Biochemist: How can a small helical binder grip a surface that mixes oily side chains with arginines and cysteines? The target is IscU, an iron-sulfur cluster scaffold protein, from Phytoplasma.

Target: MLEINKLYRDLIIKHYQEPQNWGLSQDPDFINITNKNVSCGDSISLQIKILNSKLIDIKYETQACAICCASASLMSINFKNIEISKILEKINHFLAMINNQMYDETQLDKELLLFKHFINFPGRVTCISLPWKSLQELIKTHNKKSY

Starting binder: MREEFREKLERLREADSRNLRDYPRVFREFERLAEAFGGDRDPEVRFYLEQAREFRELFAELARAERRR

The predicted pose of the binder on its target:
């Protein structure tokens, strides 16, 4: 039963209109990445600050459709003060969920499960994925440099 | 689920995928689906029409929000 469809519409619009953690920082302690989805032209510039193997701050700016912007905002509030190894696990489960693959639902906060309904709109899945793939790439690049 | 309904549903999905900001094209496919099957009593068809209506509402909200920027 899809009793939460109105709820997820309101959540998506809220995060598009009032995005959390929007705005790139000049702080040199941020590591950064810029990615573009060539198929739709959406782009994100993403910054994170890692301390003691935890993500302690995250900032971003998007030039993107509303779904991508909302996805970035929701992502940004779910990972503050979380171990980066755990973040990578959660990203894998989120990406599996929206690509209709096996995943562990208990690894994802309940609000994120609302994105599973976009499986029926493959073009939207691409937009939803961009922030999450960008964070994954940034963490993996940092891990290689840190040792 | 009836083959004709599945074909029209696929047209809707393709219309959305071609241009994520071309909301009038997507709305036309929603209207065609509702016009052809709005009175259908098949429970599976009615379930998918309800889903399509929910996404139409979301896309209408997205179209408004994107125009204001």
């Amino acid at each position: 039963m899809l009793e939460i469809n109105k709820l997820y519409r309101d959540l998506i619009i809220k995060h598009y209109q009032e995005p959390q953690n929007w705005g790139l920082s000049q702080d040199p302690d941020f590591i950064n990445i810029t990615n573009k989805n060539v198929s739709c032209g959406d782009s994100i510039s993403l910054q994170i600050k890692i301390l003691n193997s935890k993500l302690i701050d995250i900032k971003y700016e998007t030039q993107a459709c509303a779904i991508c912007c909302a996805s970035a905002s929701l992502m940004s509030i779910n990972f503050k003060n979380i171990e980066i190894s755990k973040i990578l696990e959660k990203i894998n489960h989120f990406l599996a969920m929206i690509n209709n693959q096996m995943y562990d639902e208990t690894q994802l906060d309940k609000e994120l499960l609302l994105f599973k309904h976009f499986i029926n709109f493959p073009g939207r899945v691409t937009c939803i994925s961009l922030p999450w793939k960008s964070l994954q790439e940034l963490i993996k690049t940092h891990n290689k440099k840190s040792y | 689920m009836r083959e004709e309904f599945r074909e029209k549903l696929e047209r809707l999905r393709e219309a959305d995928s071609r241009n994520l900001r071309d909301y009038p094209r997507v709305f036309r496919e929603f209207e065609r689906l509702a016009e052809a099957f709005g009175g259908d009593r098949d429970p599976e068809v009615r379930f998918y029409l309800e889903q399509a209506r929910e996404f139409r509402e979301l896309f209408a909200e997205l179209a408004r929000a994107e125009r204001r920027r």

Structural biologist: It must cover the oily parts without stranding charges. Every structure and outcome here comes from computer prediction, with nothing measured in a lab.

Biochemist: The binder's loop residue D16 forms a salt bridge with target R124, and both D16 and F59 lie against target F121 and R124. Does D16N/F59L make it stickier?

Structural biologist: No, it is predicted to be less sticky, with no reliable pose. Losing the charge or the aromatic ring could be responsible.

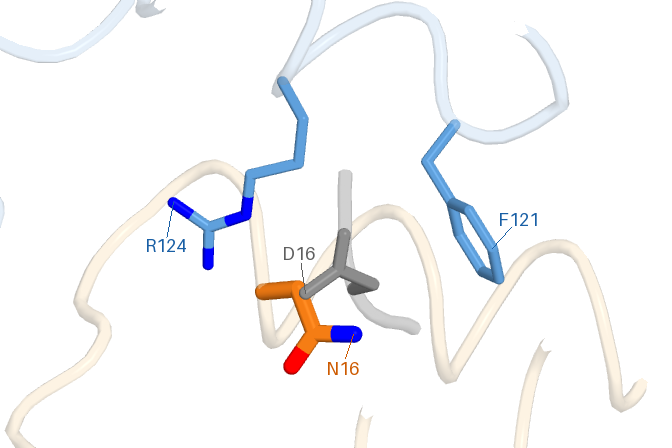
D16N beside target F121 and R124, with the old side chain gray, the new orange and target residues blue. Here and below, any dashes link polar atoms that lie close in one sampled model; a bond that most other predictions lack is treated as absent in the text.

Biochemist: Binder Q51 has no steady partner, while R69 rests on target Y16. Does Q51T/R69Y help or harm?

Structural biologist: It harms predicted binding and leaves the placement uncertain. The contacts don't explain why.

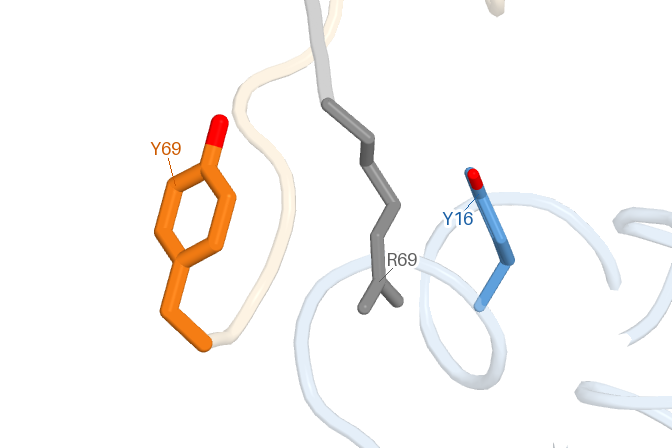
R69Y near target Y16, with the variant laid onto the earlier design's pose.

Biochemist: Binder E61 pairs with target R9 and touches I13; E66 meets target Y16 and hydrogen-bonds to A66's backbone. Does E61Q/E66L improve binding?

Structural biologist: No, computed binding declines, and no convincing arrangement emerges. Both charges disappear, and leucine's side chain cannot hydrogen-bond, which may matter.

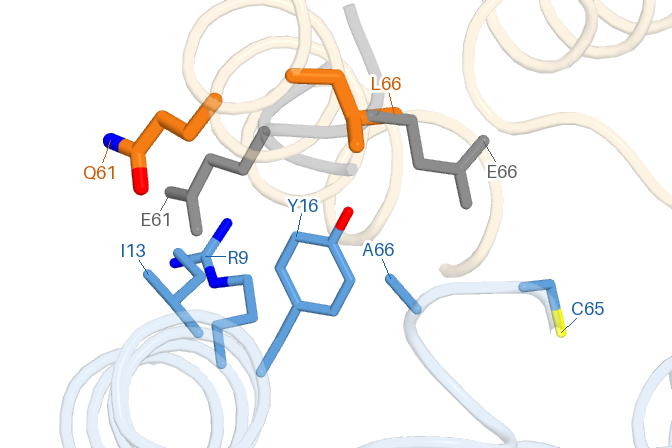
E61Q/E66L with target R9, I13, Y16, C65 and A66.

Biochemist: Binder L58 nestles against target R9, I12 and F118. Does D16A/L58Y, which also changes R124's partner, at least match the start?

Structural biologist: No, it falls short in the prediction, without a dependable pose. Alanine cannot form the salt bridge, and tyrosine may crowd leucine's niche.

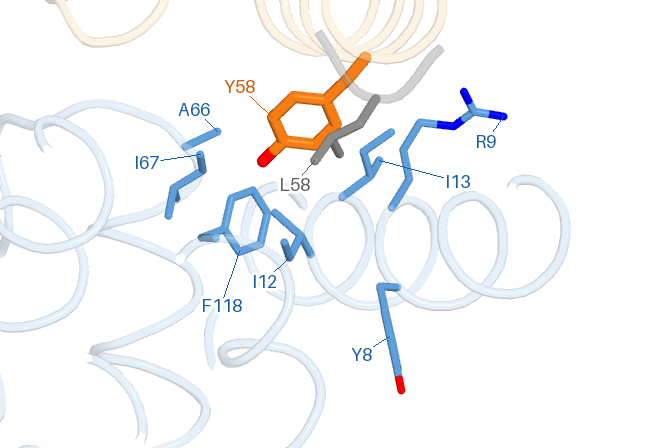
L58Y among target R9, I12, F118 and their neighbors.

Biochemist: Binder E57 touches target R9, and L62 contacts target I13, A66 and I67. Is E57P/L58F/L62H stickier?

Structural biologist: Less sticky, by prediction, and its position is unresolved. Proline could disrupt the binder's third helix, while histidine brings polarity to an oily patch.

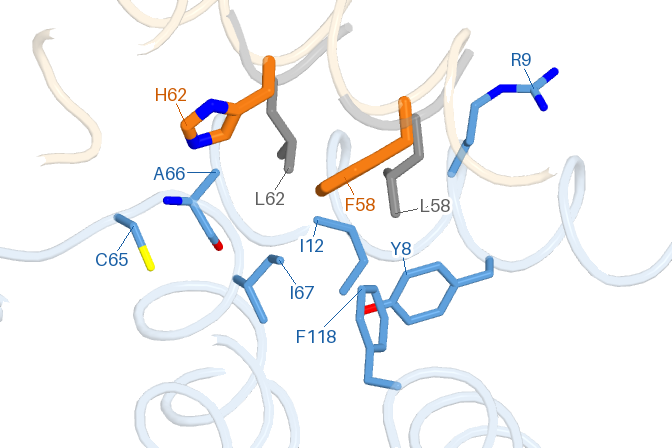
L58F/L62H near target I12, A66, I67 and F118.

Biochemist: What about E57L/F59I, changing the residues against target R9 and the F121/R124 pair: help or harm?

Structural biologist: Harm is expected, again with no trustworthy pose. Both variants lacking F59 lose ground, so its ring may matter, though neither isolates it.

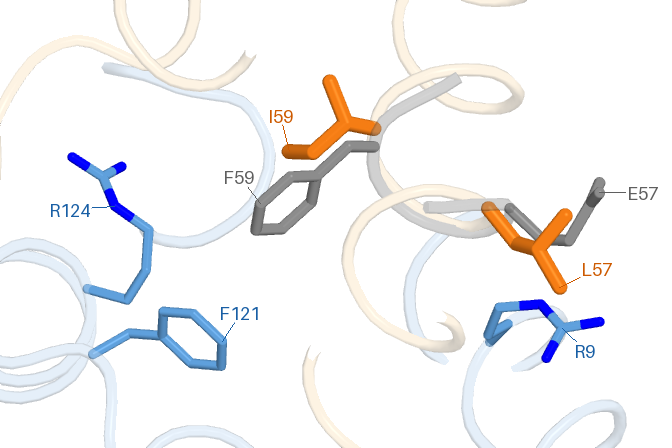
E57L/F59I with target R9, F121 and R124.

Biochemist: Binder R13, in the first helix, hydrogen-bonds to target N120, and E66 to the target's A66 backbone. Is binding improved with R13V/E66A?

Structural biologist: No, modelled binding drops, and the docking is uncertain. Neither replacement side chain can make those bonds, a plausible cause.

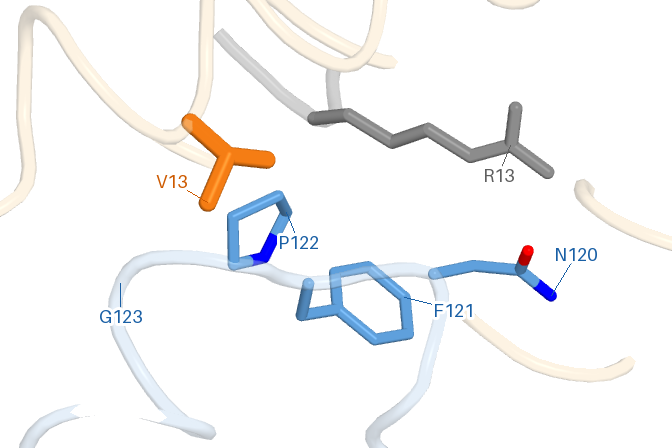
R13V beside target N120, F121, P122 and G123.

Biochemist: Binder R18 and Q51 lack steady contacts, and A65 touches target Y16. Is R18G/Q51Y/A65I at least as good as the start?

Structural biologist: Yes, it is predicted to surpass it, becoming the best design so far. Y51 lies against target N120 and F121, hydrogen-bonding to N120 and H117's backbone. I65 reaches target I13 as well as Y16, while G18 only grazes the surface. Binder N19 and Y23 gain hydrogen bonds to target C40 and R124, respectively, though S17 loses one to G123. Larger side chains probably fill unused space, but the credit is shared.

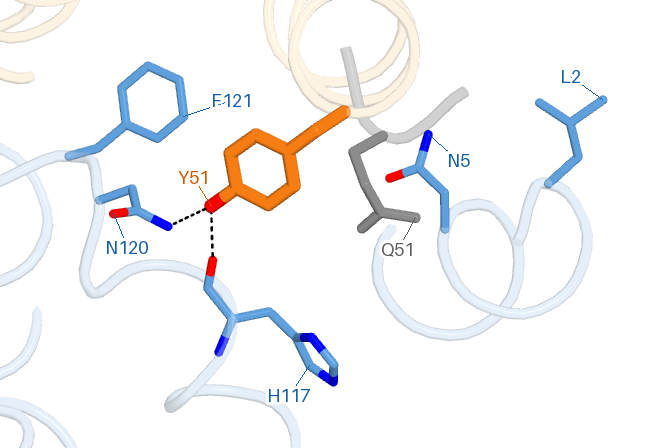
Q51Y with target L2, N5, H117, N120 and F121.

Biochemist: In that design, binder F47 has no steady contact, and E54 meets target M1, L2 and N5. Does F47Y/E54S make it stickier?

Structural biologist: Yes, stickier in the model, so both mutations carry forward. Y47 touches target L2 and hydrogen-bonds to its backbone; S54 sits against target E3 and I4, bonding to I4's backbone. Y51 gains L2 but loses its N120 bond. The added hydroxyls may help secure the target's N-terminus.

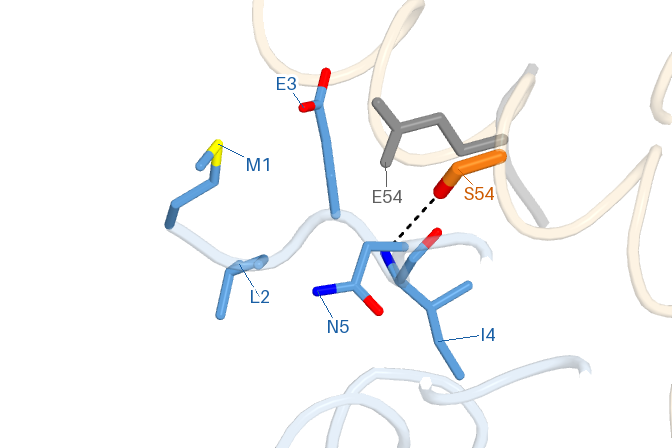
E54S beside target M1, L2, E3, I4 and N5.

Biochemist: Binder D16 still pairs with target R124, while S17 merely brushes target C40, G123 and C127. Does D16G/S17G help or harm?

Structural biologist: It harms predicted binding greatly. G16 makes a backbone hydrogen bond to R124, but the salt bridge goes, as do that arginine's contacts with binder Y23 and F59. Adjacent glycines may also loosen the loop.

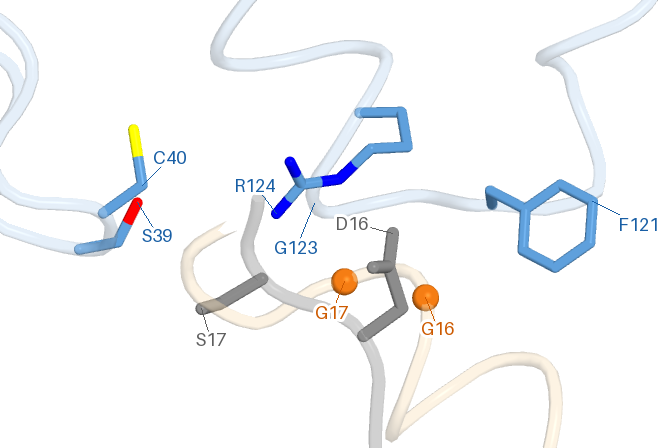
D16G/S17G near target C40, F121, G123 and R124.

Biochemist: Binder R13 holds target N120, D16 holds R124, and E61 now touches only I13. Does R13L/D16G/E61R improve on the best design so far?

Structural biologist: No, computed binding declines sharply, with no credible pose. Removing two polar anchors together is a likely reason.

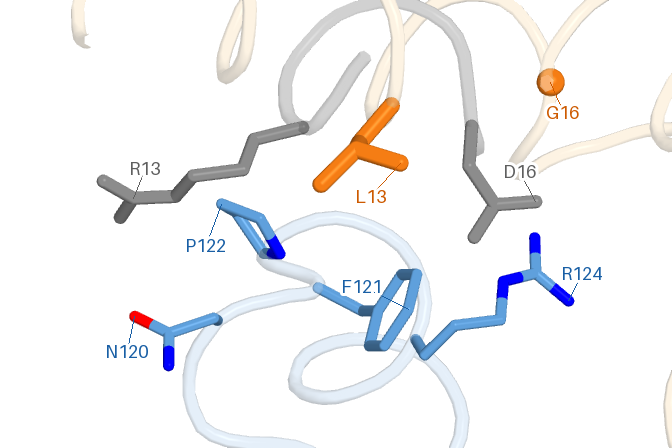
R13L/D16G with target N120, F121, P122 and R124.

Biochemist: Binder S17 skims the target, and L58 contacts target I4, R9, I12 and F118. Does S17Y/L58F hold its own against the best design so far?

Structural biologist: No, it is predicted to fall far short. F58 keeps the same neighbors, and Y17 hardly reaches target R124. Binder D16 no longer packs against R124, N19 loses its bond to target C40, and S54 its packing on I4. The extra bulk may shift the fit.

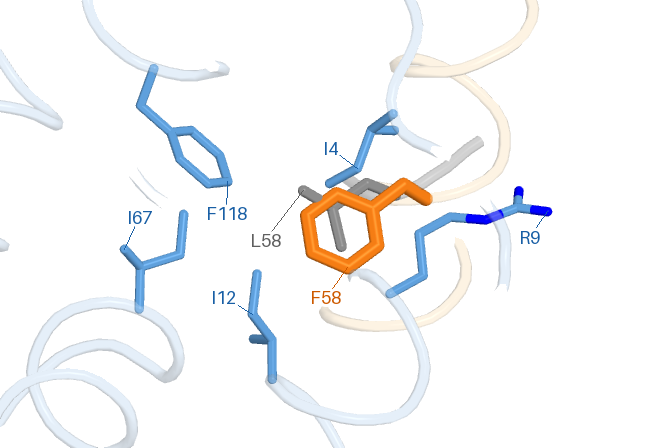
L58F among target I4, R9, I12, I67 and F118.

Biochemist: Binder F55 sits among target I4, H117, F118 and F121; E66 touches target C65 and bonds to A66's backbone. Is F55R/E66D stickier?

Structural biologist: Much less sticky, the model suggests, and it cannot place the binder reliably. Arginine probably suits that largely oily pocket poorly, and aspartate may be too short for glutamate's bond.

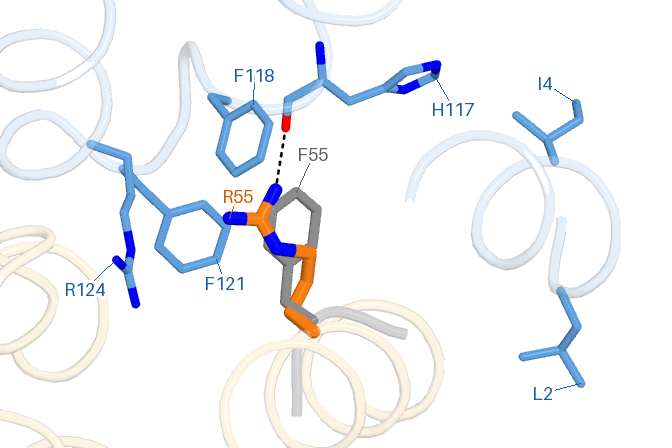
F55R near target I4, H117, F118 and F121.

Biochemist: Neither binder R2 nor Y48 touches the target steadily. Does R2S/Y48W help or harm?

Structural biologist: It helps predicted binding, and both mutations are kept. W48 rests against target N120, S2 has no steady partner, and Y47's packing moves from target L2 to M1. The broader ring plausibly extends the interface, though S2 could contribute indirectly.

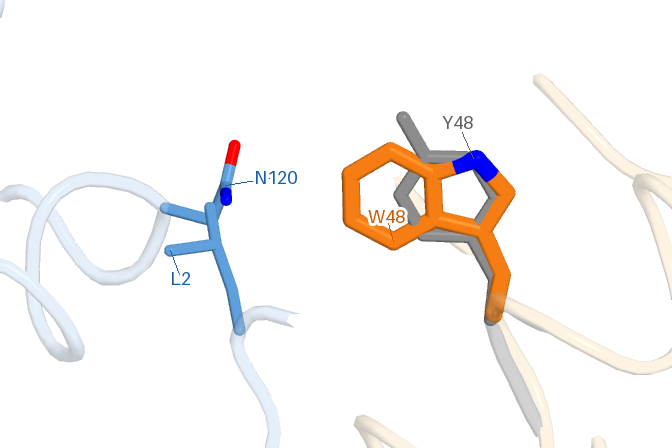
Y48W with target L2 and N120.

Biochemist: Binder R13 bonds to target N120's backbone, F27 has no steady target contact, and E61 lies on target I13. Does R13L/F27L/E61R improve binding?

Structural biologist: No, modelled binding declines steeply. L13 touches target N120 and F121 without the hydrogen bond, and L27 stays uninvolved. R61 pairs with target D10 but approaches positively charged R9. The lost bond and that repulsion may outweigh the new pairing.

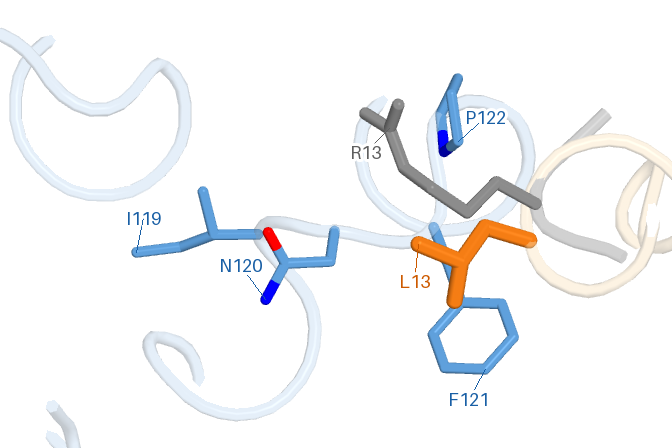
R13L beside target I119, N120, F121 and P122.

Biochemist: R13L/S17G changes that same N120 partner and the serine skimming target C40, G123 and C127. Does it at least equal the best design so far?

Structural biologist: No, it falls well short in the prediction. L13 touches target F121 instead of N120, and G17 just grazes target S39. Binder D16 loses packing on target R124, and N19 its bond to C40. Every variant replacing R13 fares worse, suggesting its hydrogen bond matters, although it never changes alone.

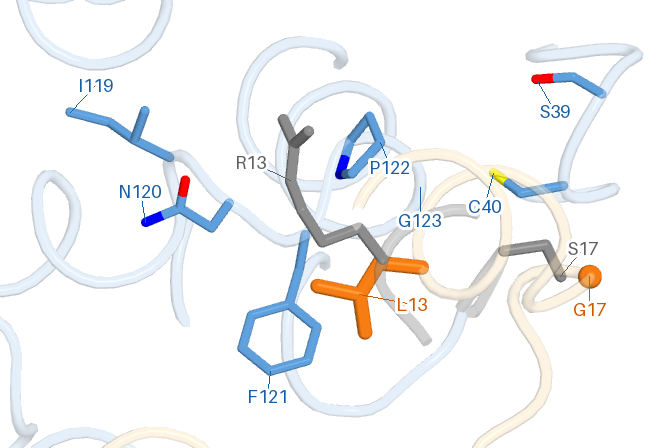
R13L/S17G near target S39, C40, N120, F121 and G123.

Biochemist: Which design comes out best overall?

Structural biologist: The one carrying R2S/R18G/F47Y/Y48W/Q51Y/E54S/A65I. Its interface is confidently modelled, and its predicted binding far exceeds the start's.

Final binder: MSEEFREKLERLREADSGNLRDYPRVFREFERLAEAFGGDRDPEVRYWLEYARSFRELFAELARIERRR

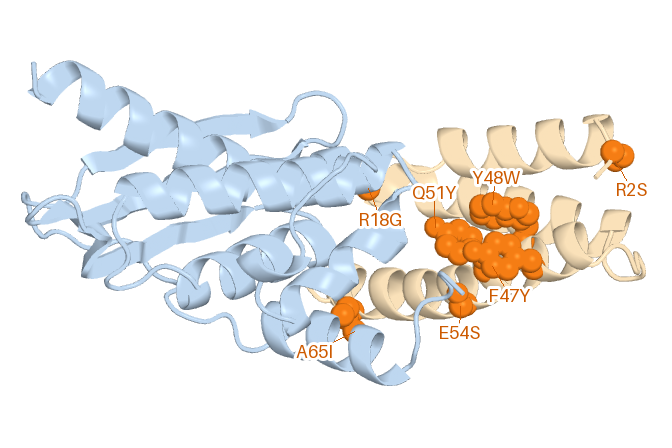
The final complex, with the target pale blue, the binder pale orange and side chains differing from the start as orange spheres.

Biochemist: So what does this target want from a binder?

Structural biologist: The predictions favor a hydrophobic face on the binder's third helix: phenylalanines at 55 and 59 around target F121, leucines at 58 and 62 against target I12, F118 and I67, and isoleucine at 65 against target I13 and Y16. Around that face, they favor binder Y47 and S54 bonding to the target's N-terminal backbone, and W48 and Y51 covering target N120. Binder R13, D16 and E66 supply polar anchors to target N120, R124 and A66, respectively.

They disfavor removing those anchors, aromatic rings at binder position 58, charged or polar groups at 55 and 62, proline within that helix, and arginine at 61 near target R9. Since mutations always come in groups, each single-position preference remains an inference.